An aspartate on a helix, with a lysine and an arginine close by in the sequence, is the most distinctive residue of this site. It belongs to the target, the RelE toxin of an addiction module from an unclassified Candidatus Omnitrophota bacterium. RelE toxins are best known for cutting messenger RNA on the ribosome. The structures and binding effects described here are all computed; none has been measured.

Target sequence: MYNLEISPSAFKYLEQLTKKHKNVADRIAYSLDRLRTEPLMGKKLMGELKGLRSLRVGDYRVIYCVVARKILIQVIKIGHRREIYT

The binder is a nanobody, a single antibody domain that meets its target mainly through three loops, CDR1 to CDR3. Residues in both proteins are numbered sequentially along the chain shown.

Starting nanobody: QVQLVESGGGLVQAGGSLRLSCAASGFTISSAVMHWYRQAPGKEREWVAAIYFSAGLTHYADSVKGRFTISRDNAKNTVYLQMNSLKPEDTAVYYCNVQLFTGDGEPYEYWGQGTQVTVSA

Backbone model:
Amino acid sequence: MYNLEISPSAFKYLEQLTKKHKNVADRIAYSLDRLRTEPLMGKKLMGELKGLRSLRVGDYRVIYCVVARKILIQVIKIGHRREIYT
Amino acid sequence: QVQLVESGGGLVQAGGSLRLSCAASGFTISSAVMHWYRQAPGKEREWVAAIYFSAGLTHYADSVKGRFTISRDNAKNTVYLQMNSLKPEDTAVYYCNVQLFTGDGEPYEYWGQGTQVTVSA
């Protein structure tokens, strides 16, 4: 089972979602917990984002990488699909 | 059967402390986000704090930051809310809450019956 590290920006975004969109925040949290046993379930990203993965949660995206040597998932960013790459 | 049972409420003087407990049964709290809410008379239910699975991530409403601490004991399947420096405006019924997912479908939402906290001036 992998450990999760969550970036300050992703942490803050999730806090804001909990306040305004509890159901979305809870579903994102559920999907993050699944990554701990299924670290590769997000799609590989290409080009400048090579080495990262994107997990789809409804209209939201979780950008993360897997550090297999450390049995670790690093959550880089959480955002709405329309805004995640801006 | 999923159940959430809150306890530990009571009457306390301003500046005092209380610890609330939420005993969960029918699911494992380490795989879910556990919430505390509160509702004062004549007001809407308001979110207080959240704790995310076993990773130890916690979020708080601005009105309670620095005074309240959410924690869990996975072995006892219980979530806690340590409330310090209590104020009369903290007077409310406190509720434990969870949403449980079984995949991509709609989650099932569960609430406890609540525990009363009364803070006297």

The aspartate is the target's Asp26. In the starting model, the binder's His35 (CDR1) and Gln99 (CDR3) hydrogen-bond to it, and Phe101 (CDR3) packs against it. Beside it, the target's Lys22 forms a salt bridge with the binder's Glu109 and a hydrogen bond with Asn97. Further along, Tyr52, Leu57 and His59 of CDR2 cover a greasier patch that includes the target's Leu14, Phe11 and Ile6. At the edge, the binder's Asp62 and Lys65 pair with the target's Lys19 and Glu15. This starting design is the first current lead.

## Round 1: Phe101 to leucine

The substitution is leucine in place of Phe101, in CDR3. The phenylalanine packs on the target's Asp26, Arg27 and Tyr30. If leucine goes in, the current lead is predicted to remain by far the better binder, so Phe101 stays. The model finds no reliable placement for the new side chain. Leucine is greasy but lacks an aromatic ring, which is probably what this spot misses.

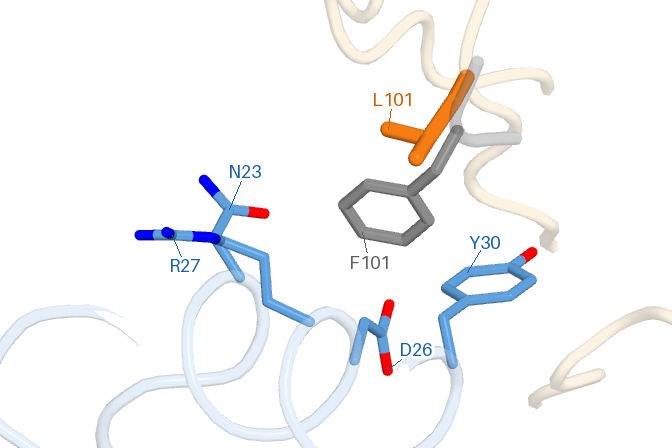
Leucine in place of Phe101, with the old side chain in gray, the new one in orange and the target's Asn23, Asp26, Arg27 and Tyr30 in blue. These views use one predicted model apiece and draw its polar contacts as dashes; a bond that most other predictions lack is treated as absent in the text.

## Round 2: Ser31 to aspartate, Ser54 to asparagine

Two substitutions come together: aspartate in place of Ser31 (CDR1) and asparagine in place of Ser54 (CDR2). Both serines sit at the margin, the first making slight contact with the target's Asp33, the second with its Arg36. Predicted binding by the double variant trails that of the current lead, which is kept. Asp31 now lies near Asp33, and two negative charges should repel. Asn54 makes only a glancing contact with Leu4, and the pair cannot be separated.

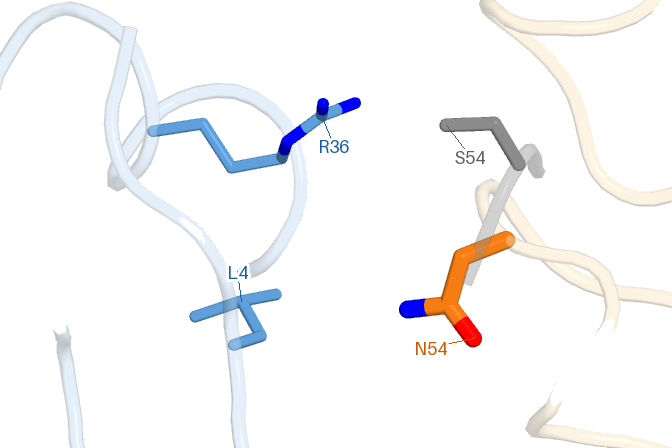
Asparagine in place of Ser54, shown with the target's Leu4 and Arg36.

## Round 3: Ser54 to arginine

Here arginine alone replaces Ser54, the CDR2 residue that lightly touches the target's Arg36. For this mutant, target binding is predicted to be greatly diminished, and the serine remains. The model cannot place the new side chain with confidence. Arginine is long and positively charged, and having Arg36 nearby probably does not help.

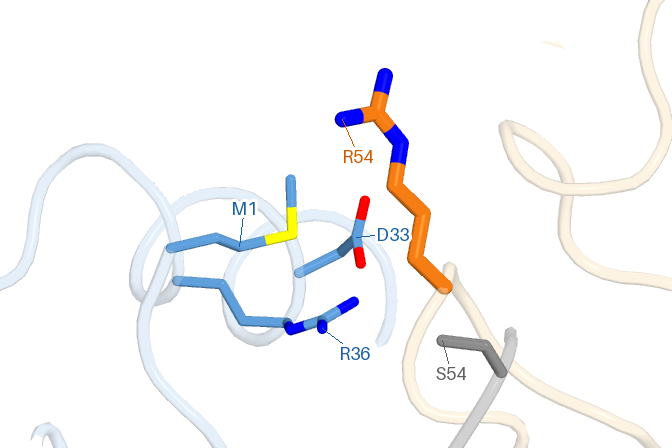
Arginine in place of Ser54, shown with the target's Met1, Asp33 and Arg36.

## Round 4: Gln99 to serine

The next substitution is serine in place of Gln99, in CDR3. The glutamine hydrogen-bonds to the target's Asn23 and Asp26. With serine in place, the binder is predicted to outbind the current lead, and it becomes the new one. Ser99 hydrogen-bonds to Lys22 and Asp26 and also packs on Asp26, while the backbone of Gly103 loses its hydrogen bond to Tyr30. A short polar side chain seems enough to serve both charged neighbors.

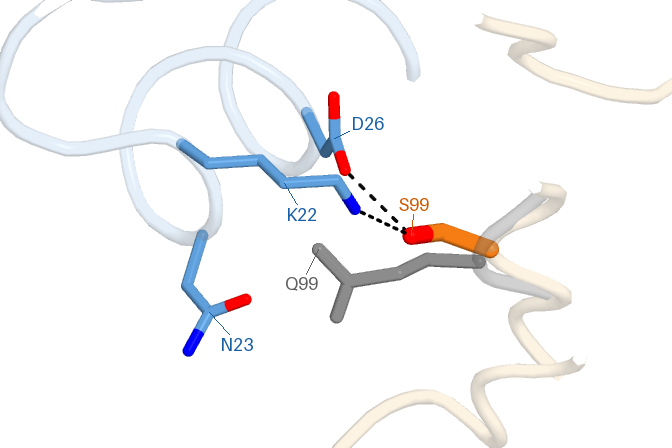
Serine in place of Gln99, shown with the target's Lys22, Asn23 and Asp26.

## Round 5: Phe53 to proline

This round puts proline in place of Phe53, in CDR2, where the phenylalanine packs on the target's Asp33. In terms of binding the target, proline presumably makes the binder superior to the current lead, as modelled, and it is carried forward. Pro53 keeps the packing on Asp33, while Ser99 loses its packing on Asp26. The contacts do not account for the gain; one possibility is that a large aromatic ring has little to gain beside a charged aspartate.

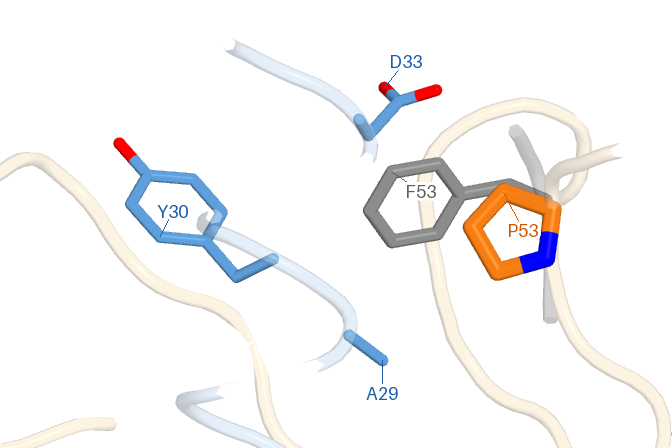
Proline in place of Phe53, shown with the target's Ala29, Tyr30 and Asp33.

## Round 6: Tyr52 to tryptophan

Tryptophan takes the place of Tyr52, in CDR2. The tyrosine packs on the target's Leu14 and Ala29 and hydrogen-bonds to Thr18. Tried in the model, the substitution holds binding about steady, so the current lead keeps its tyrosine. Trp52 still packs on Leu14 and Ala29 and adds Leu32, but gives up the hydrogen bond. The larger greasy surface may offset the lost polar contact.

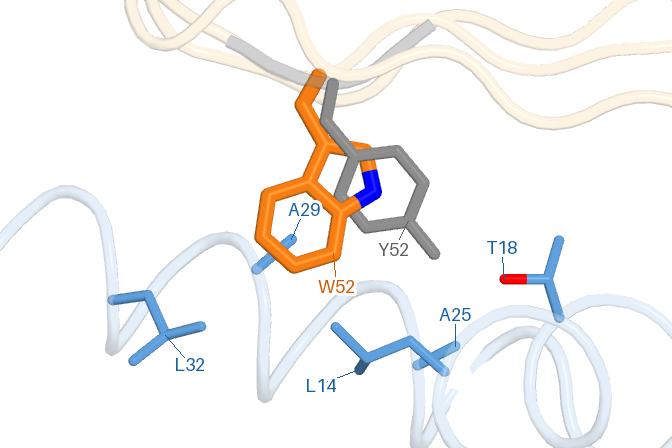
Tryptophan in place of Tyr52, shown with the target's Leu14, Thr18, Ala25, Ala29 and Leu32.

## Round 7: Phe101 to valine

Valine now replaces Phe101, which still packs on the target's Asp26, Arg27 and Tyr30. If this substitution goes ahead, the current lead is expected to outperform the result by a wide margin, and it stands. Val101 reaches only Tyr30. Elsewhere, the backbone of Gly103 loses its hydrogen bond to Arg27, and Ser54 loses one to Asp33. Valine is smaller than phenylalanine and not aromatic, so it probably fills the site poorly.

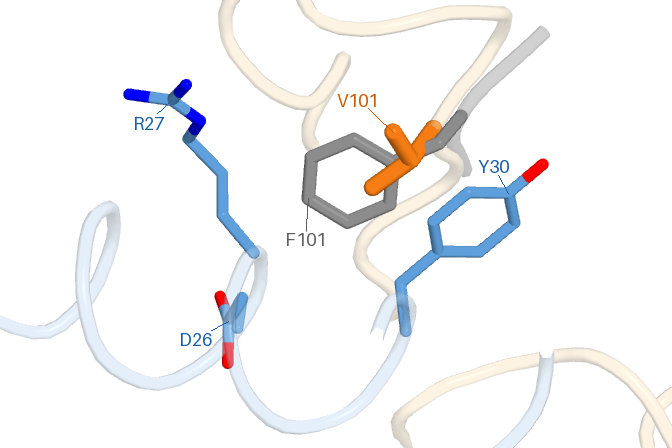
Valine in place of Phe101, shown with the target's Asp26, Arg27 and Tyr30.

## Round 8: Gly103 to proline

Proline is placed at Gly103, in CDR3, whose backbone hydrogen-bonds to the target's Arg27. Binding by this variant is predicted to trail that of the current lead, and the glycine stays. Pro103 holds no steady contact with the target, though Ser99 regains its packing on Asp26. Proline is far more rigid than glycine, which may suit this loop badly.

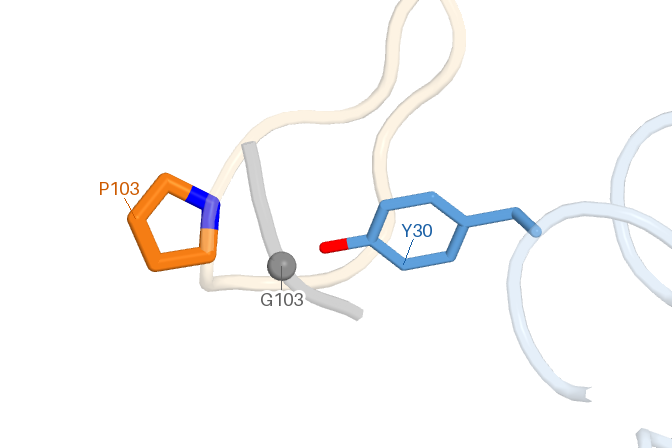
Proline in place of Gly103, shown with the target's Tyr30.

## Round 9: Tyr52 to arginine

Arginine takes the place of Tyr52, which packs on the target's Leu14 and Ala29 and hydrogen-bonds to Thr18. For this mutant, target binding is predicted to be diminished, and the tyrosine is retained. Yet Arg52 keeps all those contacts and adds a hydrogen bond to the backbone of Ala25. His59, meanwhile, gains a hydrogen bond to Glu15 and loses its packing on Leu14. The contact list alone does not explain the result; a charged side chain on a partly greasy patch may carry a cost.

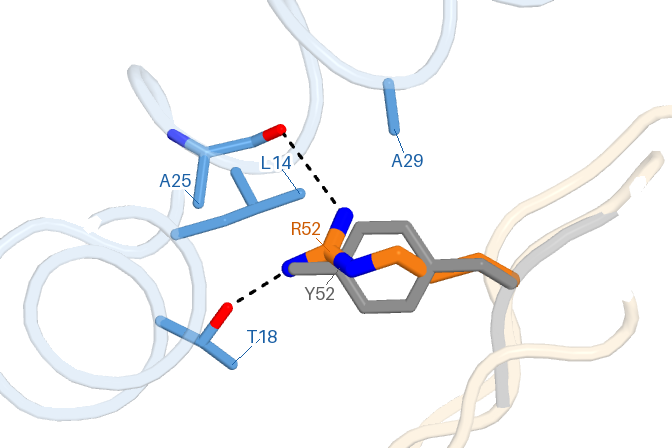
Arginine in place of Tyr52, shown with the target's Leu14, Thr18, Ala25 and Ala29.

## Round 10: Leu57 to isoleucine, Pro107 to isoleucine

Isoleucine replaces both Leu57 (CDR2) and Pro107 (CDR3). The leucine packs on the target's Ile6 and Phe11; the proline only grazes Arg27. With both in place, the binder appears in the model to match the current lead, which is left unchanged. Ile57 keeps the same two partners, as expected for a side chain of like size and greasiness. Ile107 packs on Arg27, but the backbone of Gly103 loses its hydrogen bond to that arginine.

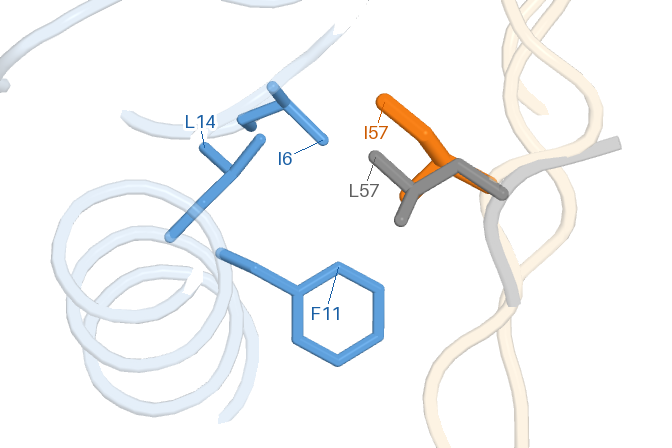
Isoleucine in place of Leu57, shown with the target's Ile6, Phe11 and Leu14.

## Round 11: Ser31 to threonine, Val33 to serine

Two CDR1 substitutions arrive together: threonine in place of Ser31, which grazes the target's Asp33, and serine in place of Val33, which lightly touches Asp26 and Ala29. In terms of binding the target, the pair presumably makes the binder superior to the current lead, as modelled, and both are carried forward. Thr31 still makes only slight contact, while Ser33 packs on Asp26, as does Ser99 once more. A small polar residue probably suits an aspartate better than valine does, though the pair's gain cannot be divided.

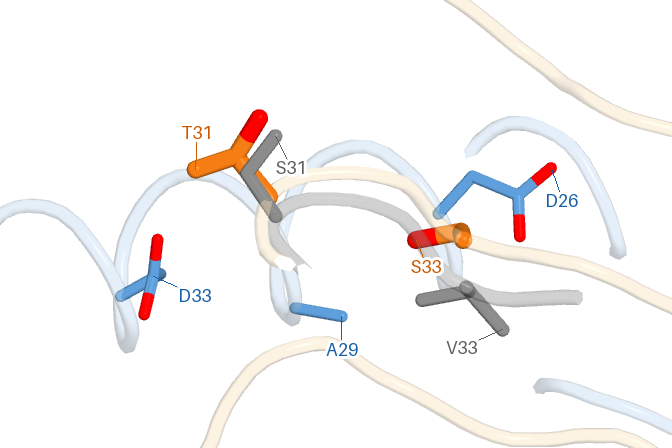
Threonine in place of Ser31 and serine in place of Val33, shown with the target's Asp26, Ala29 and Asp33.

## Round 12: Pro53 to lysine, Ser54 to threonine

In CDR2, lysine replaces Pro53 and threonine replaces Ser54. The proline packs on the target's Asp33; the serine packs on Leu4 and hydrogen-bonds to Asp33. Tried together, they lower binding, per the model, and neither is kept. Lys53 does form a salt bridge with Asp33, but Ser33 loses its packing on Asp26 and Asp62 its salt bridge with Lys19. The new charge pair may not repay those losses.

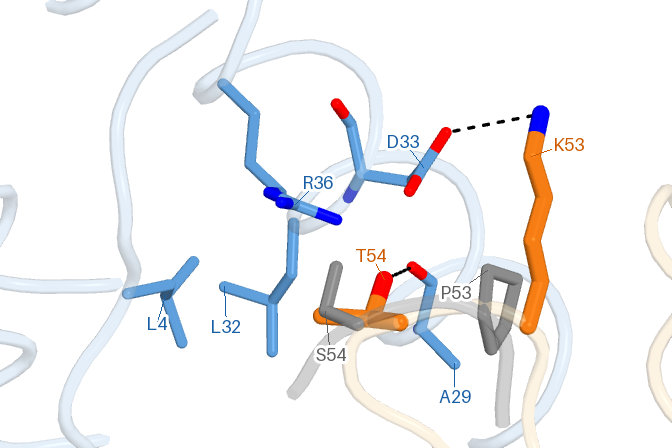
Lysine in place of Pro53 and threonine in place of Ser54, shown with the target's Leu4, Ala29, Leu32, Asp33 and Arg36.

## Round 13: Phe101 to isoleucine, Gly103 to aspartate

Isoleucine replaces Phe101, which packs on the target's Asp26, Arg27 and Tyr30, and aspartate replaces Gly103, whose backbone hydrogen-bonds to Arg27. If both go ahead, the current lead is predicted to remain the better binder, and it stands. Ile101 keeps Arg27 and Tyr30 but loses Asp26; Asp103 has no steady contact. The missing aromatic ring is a likely factor, though the pair leaves each share unknown.

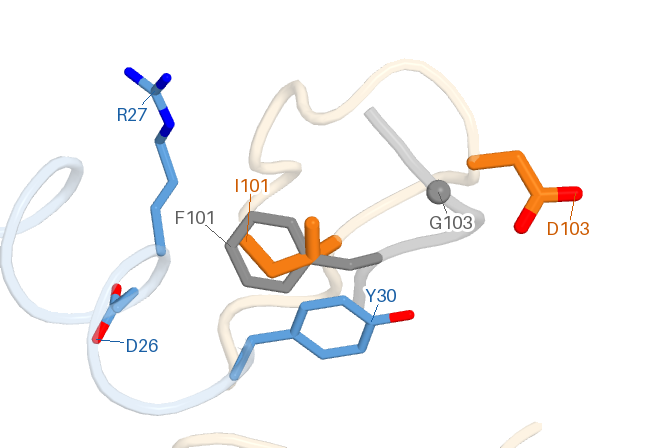
Isoleucine in place of Phe101 and aspartate in place of Gly103, shown with the target's Asp26, Arg27 and Tyr30.

## Round 14: His59 to tyrosine, Gly103 to aspartate

Tyrosine replaces His59, the CDR2 residue that packs on the target's Phe11, Leu14 and Glu15, and aspartate again replaces Gly103, with its backbone hydrogen bond to Arg27. Predicted binding by this double variant surpasses that of the current lead, and both substitutions are carried forward. Tyr59 keeps all the packing and adds a hydrogen bond to the backbone of Phe11. Asp103 makes no steady contact, and the backbone of Asp104 also lets go of Arg27. Tyrosine's aromatic, partly polar character is the likelier source of the gain, but the pair does not prove it.

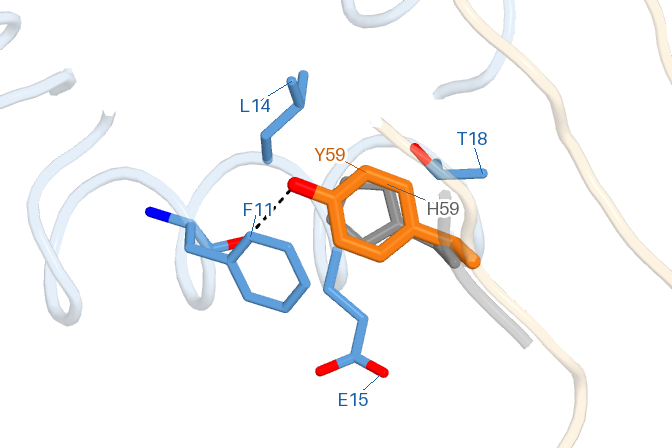
Tyrosine in place of His59, shown with the target's Phe11, Leu14, Glu15 and Thr18.

## Round 15: Pro53 to lysine, Pro107 to glutamate

Lysine replaces Pro53, which packs on the target's Asp33, and glutamate replaces Pro107, which grazes Arg27. For this double mutant, target binding is predicted to be diminished, and both prolines stay. Lys53 packs on Asp33, this time without a salt bridge. Glu107 packs on Asn23 but lies near Asp26, where like charges should repel.

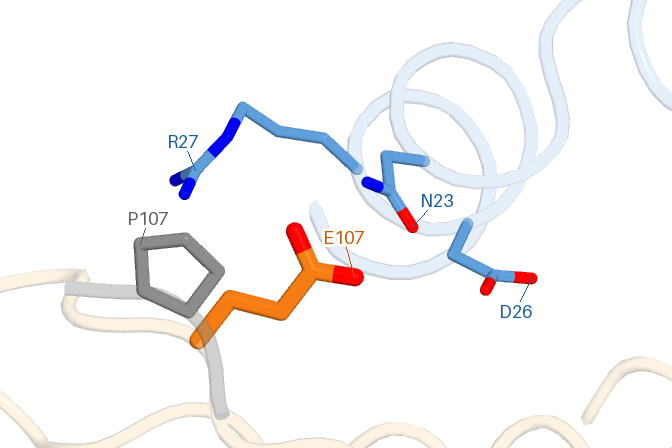
Glutamate in place of Pro107, shown with the target's Asn23, Asp26 and Arg27.

## Round 16: Tyr52 to lysine, Gly105 to glutamate

Lysine replaces Tyr52, which packs on the target's Leu14 and Ala29 and hydrogen-bonds to Thr18, and glutamate replaces Gly105, whose backbone hydrogen-bonds to Arg27. With both in place, the binder is predicted to fall far short of the current lead, which is kept. Lys52 gains a salt bridge with Asp26 and keeps Thr18 and Ala29, but loses Leu14; the backbone bond at 105 survives. Losing the aromatic ring probably hurts, though glutamate's share is unknown.

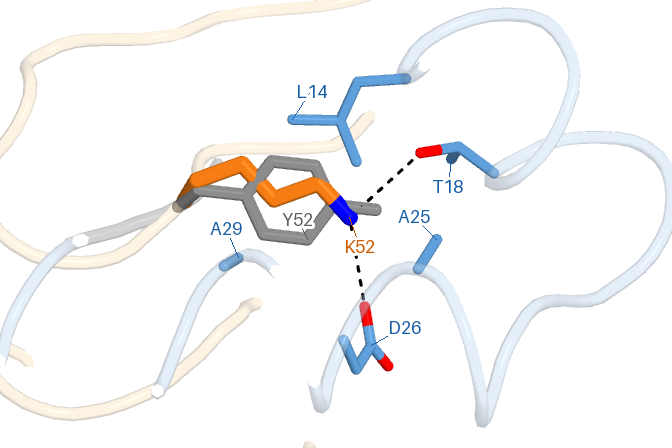
Lysine in place of Tyr52, shown with the target's Leu14, Thr18, Ala25, Asp26 and Ala29.

## Round 17: Asn97 to proline

Proline replaces Asn97, the CDR3 residue that hydrogen-bonds to the target's Lys22. In terms of binding the target, this presumably makes the binder inferior to the current lead, as modelled, and the asparagine stays. Pro97 has no steady contact with the target. Its side chain cannot hydrogen-bond, so the polar link to Lys22 is lost, a plausible reason for the decline.

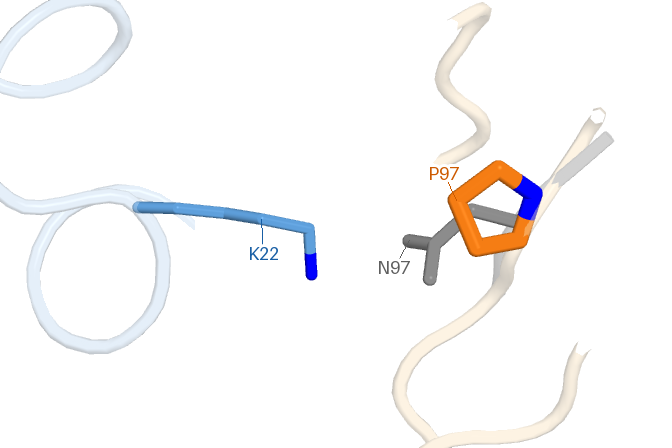
Proline in place of Asn97, shown with the target's Lys22.

## What this target wants from a binder

The best design overall is the lead from Round 14. It carries Thr31, Ser33, Pro53, Tyr59, Ser99 and Asp103, and is predicted to bind far better than the starting nanobody.

Final nanobody: QVQLVESGGGLVQAGGSLRLSCAASGFTISTASMHWYRQAPGKEREWVAAIYPSAGLTYYADSVKGRFTISRDNAKNTVYLQMNSLKPEDTAVYYCNVSLFTDDGEPYEYWGQGTQVTVSA

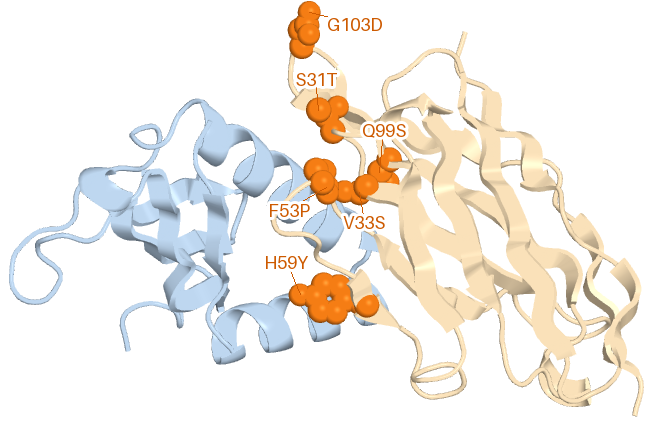
The whole final complex, with the target in pale blue, the binder in pale orange and the side chains that differ from the start as orange spheres.

The predictions favor an aromatic side chain at position 101, over the target's Asp26, Arg27 and Tyr30: leucine and valine each cost much alone, and isoleucine loses in a pair. Position 52 also favors an aromatic, since tryptophan matches tyrosine while arginine falls behind despite keeping its contacts, and lysine loses in a pair. Tyrosine at 59 looks favorable over Phe11 and Leu14, though it was tried only alongside Asp103. At 57, a greasy side chain suits Ile6 and Phe11.

Around Asp26 and Lys22, small or polar residues are favored: serine at 99, asparagine at 97 and, less certainly, serine at 33. Near Asp33, the predictions favor proline at 53 and serine at 54. His35, Tyr37, Trp47, Asp62, Lys65 and Glu109 also contribute contacts, but none was varied, so their worth is untested.

The main thing to avoid is added charge. Of all the rounds that introduce a charged side chain, only the one pairing Asp103 with Tyr59 is predicted to gain. Even a new salt bridge, as with lysine at 52 or 53, does not rescue its variant. Proline is no general remedy either: it is favored at 53 but not at 97 or 103.